# An antibody Fv against the oligo-beta-mannoside-specific enzyme IIB

The starting design is an antibody Fv that rests its heavy and light chain loops on a patch of helices and loops of the oligo-beta-mannoside-specific phosphotransferase enzyme IIB component. All structures and outcomes here come from computed predictions, and no affinity has been measured.

Target sequence: MYKIMLCCSAGMSTSLLVRKMVDVAKERNLPVQIDAYGVSEFDMQFPQYQVVLLGPQVKYMLKTLSEKAASLNIPVQPINAMDYGMQRGDNVLDYALSLINPAQ

Starting design: VH: QITLKESGPTLVKPTQTLTLTCTVSGFSLTIEEVHWIRQPPGKALEWLGVIFDDDKKVYNAAFMSRLTITKDNSKNQVVLTMNNMDPVDTATYYCARKDDGIMAFDYWGQGTLVTVSS VL: DIQMTQSPSSLSASVGDRVTITCKASQDIVYDVAWYQQKPGKAPKLLIYDASSRLTGVPDRFSGSGYGTDFTFTISSLQPEDIATYFCQQTILYPYTFGQGTKLEIK

Residues are numbered sequentially along each chain, not by an antibody scheme. Those marked heavy or light belong to the binder.

In CDR-H2, heavy Phe52, Lys56 and Val58 gather around target Met82. In CDR-H3, heavy Asp100 forms a salt bridge with target Lys59, and heavy Met103 lies against target Pro56, Gln57 and Tyr84. In CDR-L1, light Asp28 pairs with target Arg19, while light Tyr31 covers target Met12 and Ser13. In CDR-L3, light Ile92, Leu93 and Tyr94 span target Leu16 and the stretch from Gly85 to Gln87.

Each step makes one or two swaps in the running best, initially the starting design, and is compared with it.

## The light chain near target Ser9 and Ser13

Step 1 swaps light Asp32 to Tyr, and the variant is predicted to bind much more weakly. The aspartate only grazes target Ser13, yet with tyrosine the Fv cannot be placed reliably. A position with little contact may still lack room for a large ring.

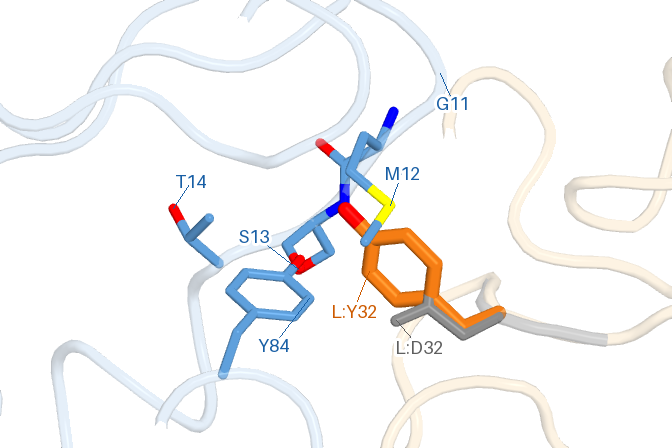
Light Asp32 to Tyr, overlaid on the earlier pose near target Gly11, Met12, Ser13, Thr14 and Tyr84, with the old side chain gray, the new one orange and target residues blue. These views use one predicted model apiece and draw its polar contacts as dashes; the text goes by what most predictions agree on, which may be fewer bonds.

Step 2 changes light Asp50 to Gln, and the predicted effect is positive. The aspartate has no lasting contact with the target, whereas glutamine just reaches target Ser9 and Gln57. A longer, neutral amide may suit this polar edge better, though such faint contacts explain little. Light Gln50 joins the running best.

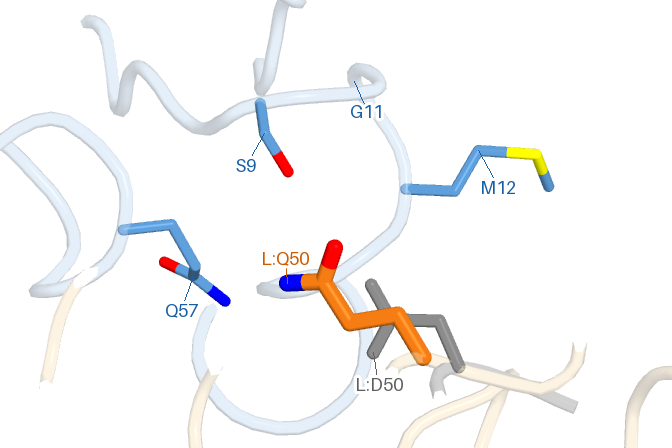
Light Asp50 to Gln, with target Ser9, Gly11, Met12 and Gln57.

## CDR-H2 and CDR-L3 around target Met82 and Met86

In step 3, heavy Phe52 to Trp has a large negative predicted effect. Phenylalanine lies against target Ala81 and Met82, while the tryptophan variant has no dependable pose. The larger indole probably fits poorly against this helix.

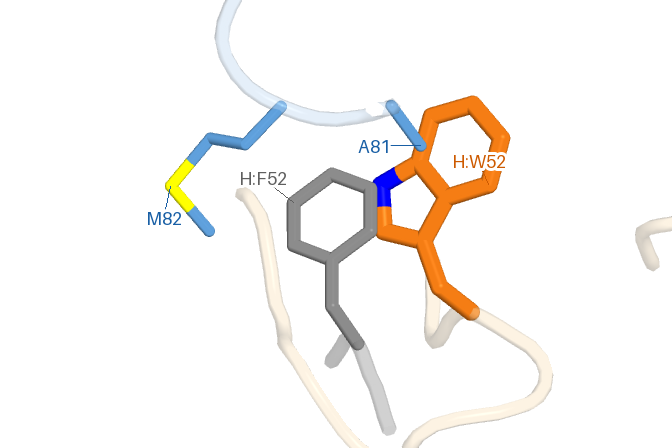
Heavy Phe52 to Trp, with target Ala81 and Met82.

Step 4 combines heavy Phe52 to Leu with light Tyr94 to Val, and the pair is predicted to bind more weakly. The Fv sits differently, with heavy Leu52 meeting target Met86 and Arg88 instead of Ala81 and Met82. Light Val94 keeps the tyrosine's backbone hydrogen bond to target Gly85 and its contact with Gly85 and Met86. The altered contacts suggest a cost to losing the heavy chain ring, but neither swap is tested alone.

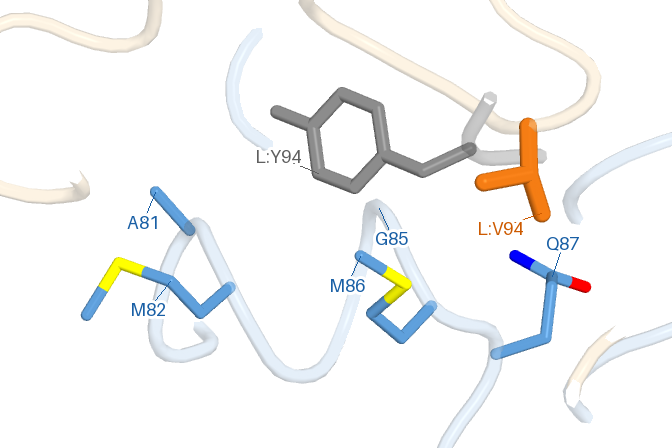
Light Tyr94 to Val, with target Ala81, Met82, Gly85, Met86 and Gln87.

With light Leu93 to Ile in step 5, the design is predicted to bind more tightly. Both side chains rest on target Met86 and Gln87, so the contacts do not explain the gain. Branching closer to the backbone may steady the loop. Light Ile93 is carried forward.

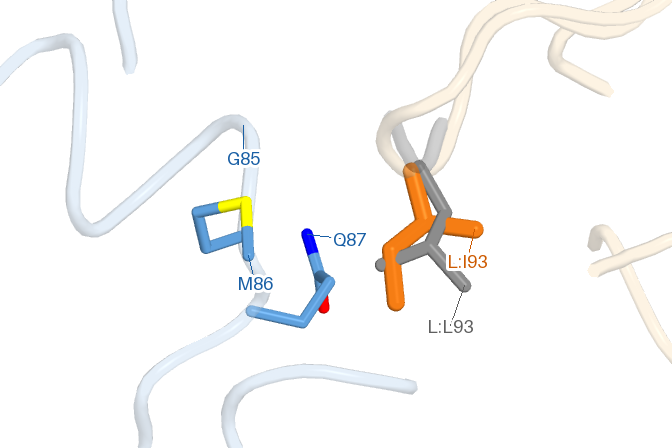
Light Leu93 to Ile, with target Gly85, Met86 and Gln87.

## CDR-L1 and CDR-L3 along target Ser13 to Arg19

Step 6 swaps light Tyr31 to Phe and light Tyr94 to Gly, with a strongly negative predicted effect. In the running best, light Tyr31 lies on target Met12 and Ser13 and hydrogen-bonds to that serine, while light Tyr94 covers target Gly85 and Met86. The variant has no reliable placement. Phenylalanine lacks the hydroxyl, and glycine removes a side chain and loosens the backbone, so either could be responsible.

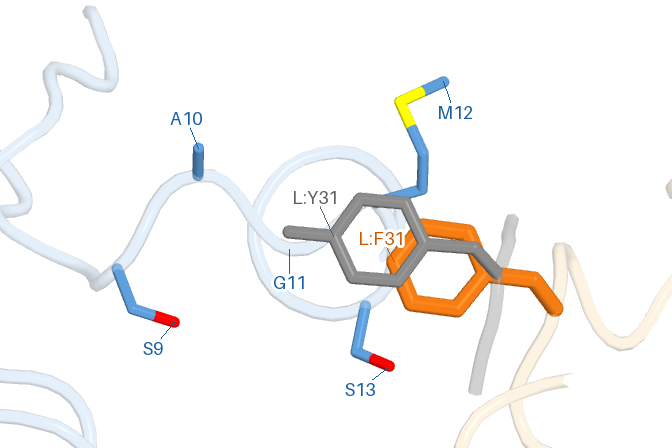
Light Tyr31 to Phe, with target Ser9, Ala10, Gly11, Met12 and Ser13.

Step 7, light Asp28 to Asn, gives a variant predicted to bind far more weakly. The salt bridge to target Arg19 disappears, and asparagine finds no stable contact in its place. Because the two side chains are nearly the same size, the negative charge is probably what matters.

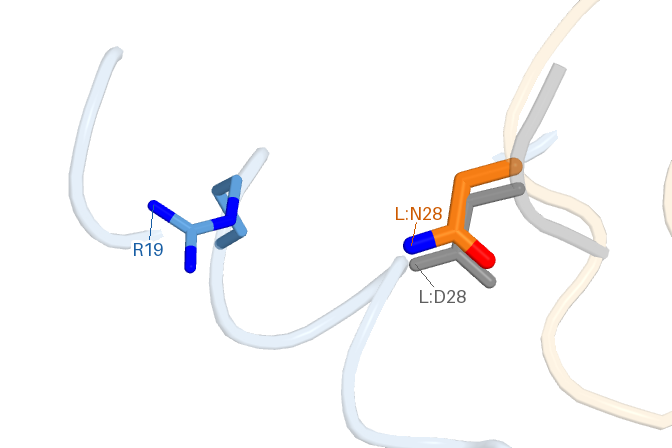
Light Asp28 to Asn, with target Arg19.

For light Ile93 to Tyr in step 8, the predicted effect is large and negative. Isoleucine fits against target Met86 and Gln87, but with tyrosine the pose becomes uncertain. The site accepts both leucine and isoleucine, which suggests that it suits an aliphatic group and cannot house a long, rigid ring.

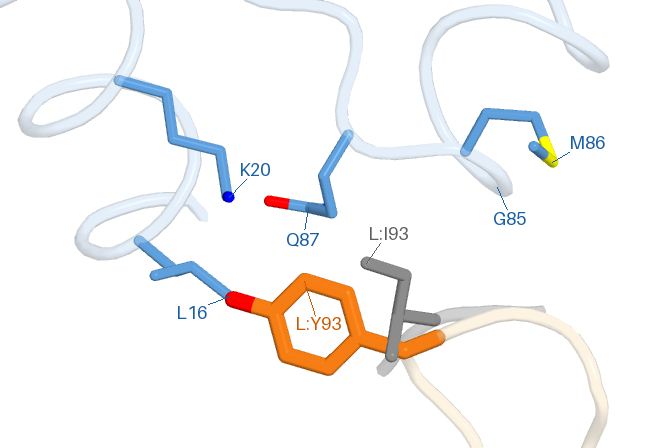
Light Ile93 to Tyr, overlaid on the earlier pose, with target Leu16, Lys20, Gly85, Met86 and Gln87.

## CDR-H2 on target Ala81 and Met82

Step 9 changes heavy Lys56 to Leu, and the Fv is predicted to bind much more weakly. Lysine leans on target Met82, and the leucine variant cannot be positioned with confidence. Lysine can offer its flexible carbon chain to a methionine while leaving its charged tip in water, an arrangement that shorter, branched leucine may be unable to copy.

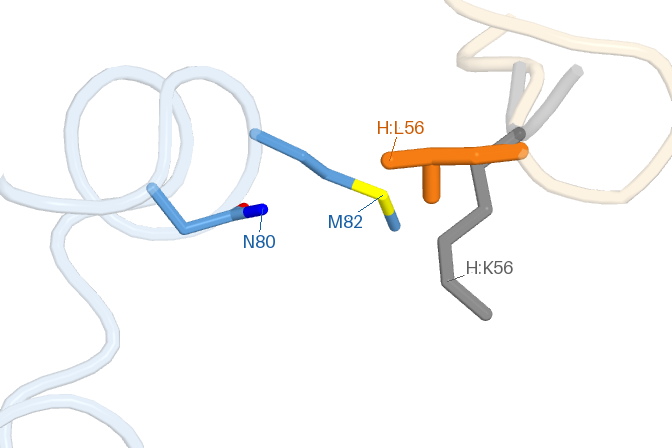
Heavy Lys56 to Leu, overlaid on the earlier pose, with target Asn80 and Met82.

Heavy Phe52 to Val, in step 10, has a strongly negative predicted effect. The ring that covers target Ala81 and Met82 is gone, and no convincing pose remains. Valine is probably too short to fill its place. Together with the tryptophan and leucine variants, this points to a narrow preference for the size and flat shape of phenylalanine.

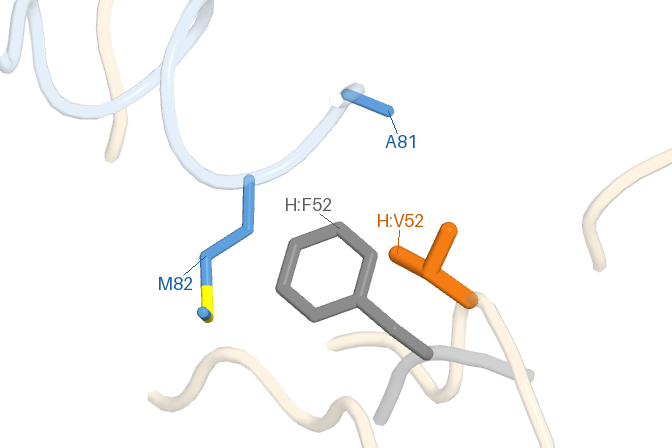
Heavy Phe52 to Val, with target Ala81 and Met82.

## The surface at target Gly85 and Met86

Step 11 pairs heavy Ile31 to Asp with light Tyr94 to Leu, and the result is predicted to bind more tightly. Heavy position 31 has no persistent target contact before or after. Light Leu94 retains the backbone hydrogen bond to target Gly85 and still lies against Gly85 and Met86. Elsewhere, heavy Asp54 gains a hydrogen bond to target Asn80, and light Ile93 trades target Met86 for Leu16.

The smaller leucine may let the Fv settle a little differently, or the aspartate may help indirectly, and this step cannot separate the two. Both swaps enter the running best.

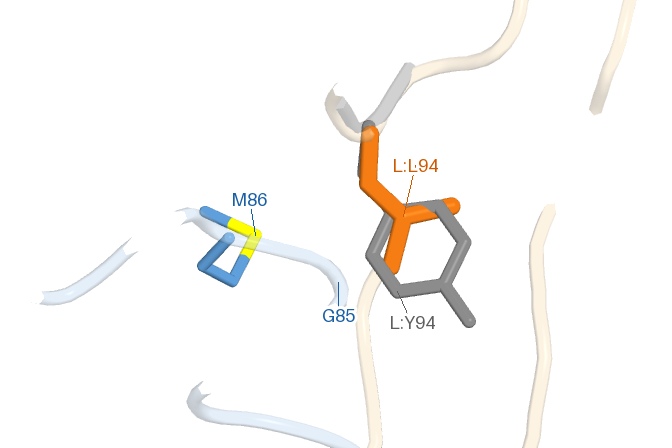
Light Tyr94 to Leu, with target Gly85 and Met86.

In step 12, light Leu94 to Glu yields a design predicted to bind far more weakly. The Fv adopts another pose, in which this residue loses its hydrogen bond to target Gly85, leaves Met86 and only brushes target Met12, Ser15 and Leu16. Burying a carboxylate against a largely nonpolar patch is probably too costly.

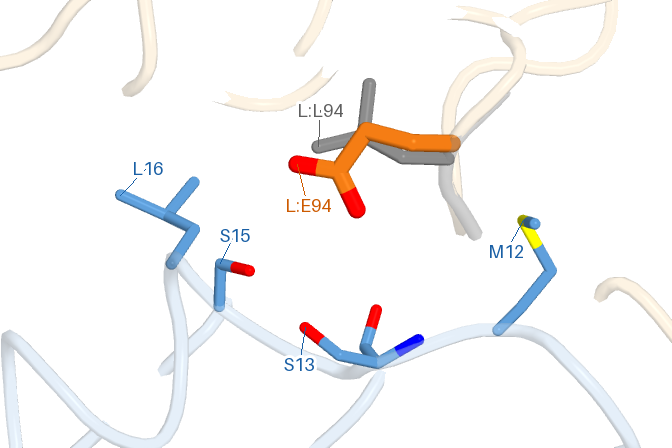
Light Leu94 to Glu, with the old binder overlaid on the new pose beside target Met12, Ser13, Ser15 and Leu16.

Step 13 swaps heavy Val58 to Leu, and the predicted effect is strongly negative. Either residue touches target Met82 and Met86, but the light chain contacts change. Light Leu94 loses target Met86, light Ile93 moves from target Leu16 back to Met86, and light Tyr31 loses its hydrogen bond to target Ser13. Both chains meet at target Met86, so extra bulk on the heavy side may displace the light side.

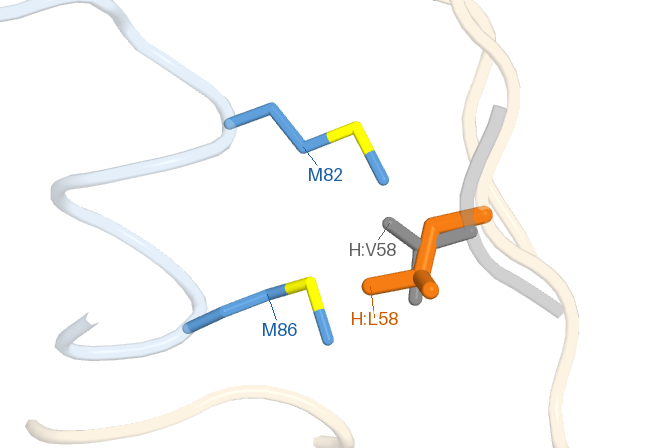
Heavy Val58 to Leu, with target Met82 and Met86.

## Target Arg19, Leu16 and the surrounding loops

Step 14 brings together light Asp28 to Gly and light Leu94 to Phe, and the variant is predicted to bind much more weakly. Glycine gives up the salt bridge to target Arg19 and merely skims target Leu16. Phenylalanine preserves the contacts with target Gly85 and Met86, including the backbone hydrogen bond. However, heavy Asp54 no longer bonds to target Asn80, and light Ile93 leaves target Leu16. Step 7 makes the lost charge a likely contributor, though the ring may add to the cost.

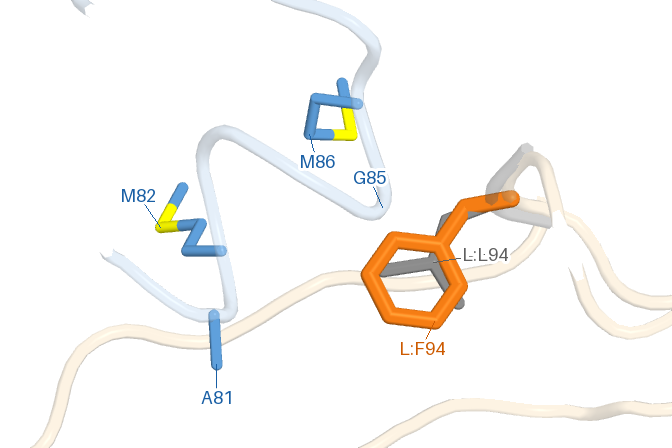
Light Leu94 to Phe, with target Ala81, Met82, Gly85 and Met86.

In step 15, heavy Asp100 to Asn and light Asp28 to Lys together have a large negative predicted effect. In the running best, heavy Asp100 rests on target Pro56. Asparagine keeps that contact and adds a backbone hydrogen bond to target Gln57. Light Lys28 forms nothing steady in place of the salt bridge, light Tyr31 loses its hydrogen bond to target Ser13, and light Ile92 comes off target Leu16. A positive charge facing target Arg19 plausibly outweighs the new bond, but the effect of heavy Asn100 alone is unknown.

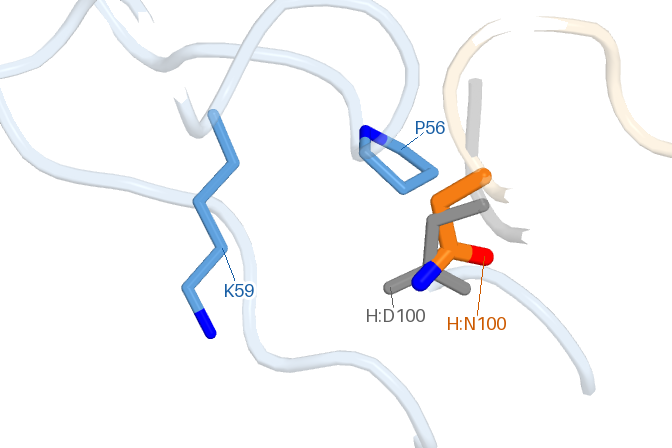
Heavy Asp100 to Asn, with target Pro56 and Lys59.

Step 16 changes light Gln50 to Asp and light Ile92 to Tyr, giving an Fv predicted to bind far more weakly. Beforehand, the glutamine grazes target Ser9, Ser13 and Gln57, and the isoleucine sits on target Leu16. Afterward, the placement is unreliable. The first swap undoes step 2 and the second may crowd the target helix, so both could contribute.

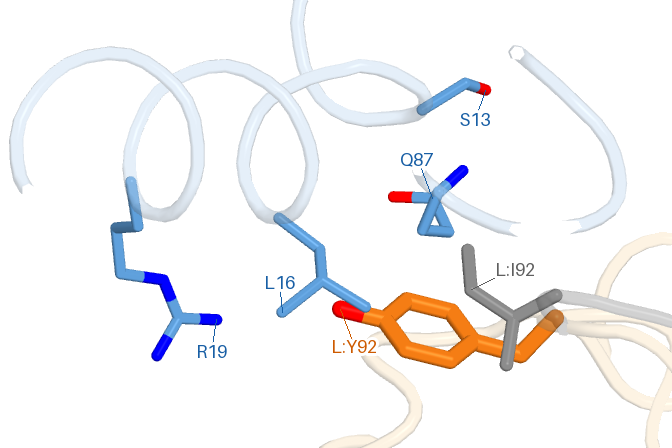
Light Ile92 to Tyr, overlaid on the earlier pose, with target Ser13, Leu16, Arg19 and Gln87.

For step 17, light Ile92 to Met, the predicted effect is negative. Methionine still reaches target Leu16, but light Asp28 loses its salt bridge to target Arg19 and light Tyr31 its hydrogen bond to target Ser13. Light Ile93 also shifts from target Leu16 to Met86. Compact isoleucine may hold its neighbors in register better than long, flexible methionine.

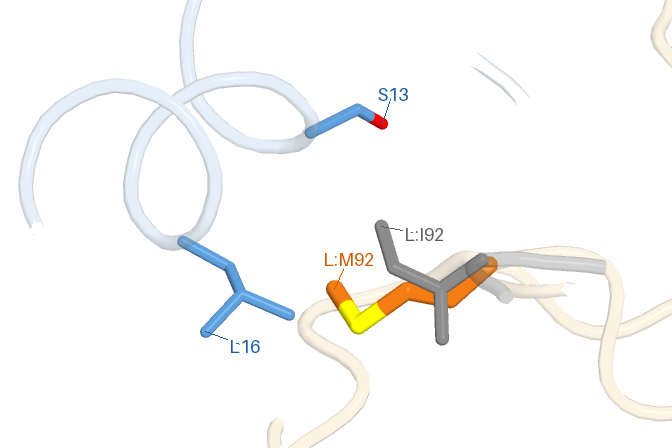
Light Ile92 to Met, with target Ser13 and Leu16.

## The whole interface

The best design overall is the one from step 11, carrying light Asp50 to Gln, light Leu93 to Ile, light Tyr94 to Leu and heavy Ile31 to Asp. It is predicted to bind much more tightly than the start, with moderate confidence in the modelled interface.

Final design: VH: QITLKESGPTLVKPTQTLTLTCTVSGFSLTDEEVHWIRQPPGKALEWLGVIFDDDKKVYNAAFMSRLTITKDNSKNQVVLTMNNMDPVDTATYYCARKDDGIMAFDYWGQGTLVTVSS VL: DIQMTQSPSSLSASVGDRVTITCKASQDIVYDVAWYQQKPGKAPKLLIYQASSRLTGVPDRFSGSGYGTDFTFTISSLQPEDIATYFCQQTIILPYTFGQGTKLEIK

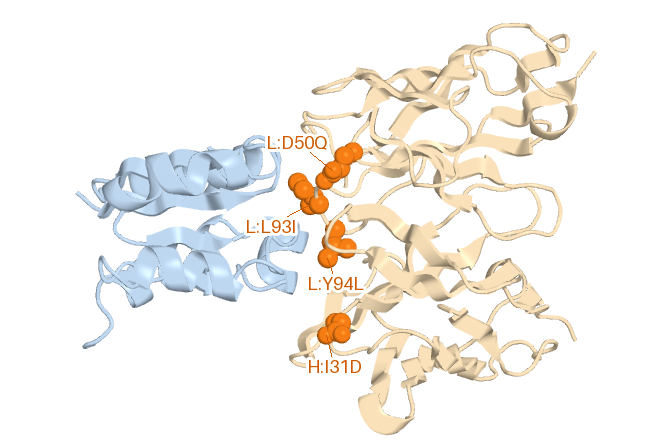
The final complex, with the target pale blue, the binder pale orange and side chains that differ from the start as orange spheres.

On the light chain, the predictions favor a negative charge at position 28 opposite target Arg19, and branched aliphatic residues in CDR-L3. Light Ile92 and Ile93 cover target Leu16, while light Leu94 lies on target Met86 and bonds through its backbone to target Gly85. Neutral glutamine is preferred to aspartate at light 50. Light Tyr31 supplies a hydrogen bond to target Ser13, although its benefit, like those of light Leu94 over tyrosine and of heavy Asp31, is never isolated.

On the heavy chain, the predictions favor a closely sized group around target Met82: a phenyl ring at 52, a long, flexible lysine at 56 and a small valine at 58. They disfavor extra bulk at heavy 52 or 58, a smaller residue at heavy 52, tyrosine at light 32 or 93, methionine at light 92, glutamate at light 94 and loss of the acid at light 28. Even a conservative swap that keeps its own contacts can loosen others, so the favored side chains are those that let both chains stay seated together.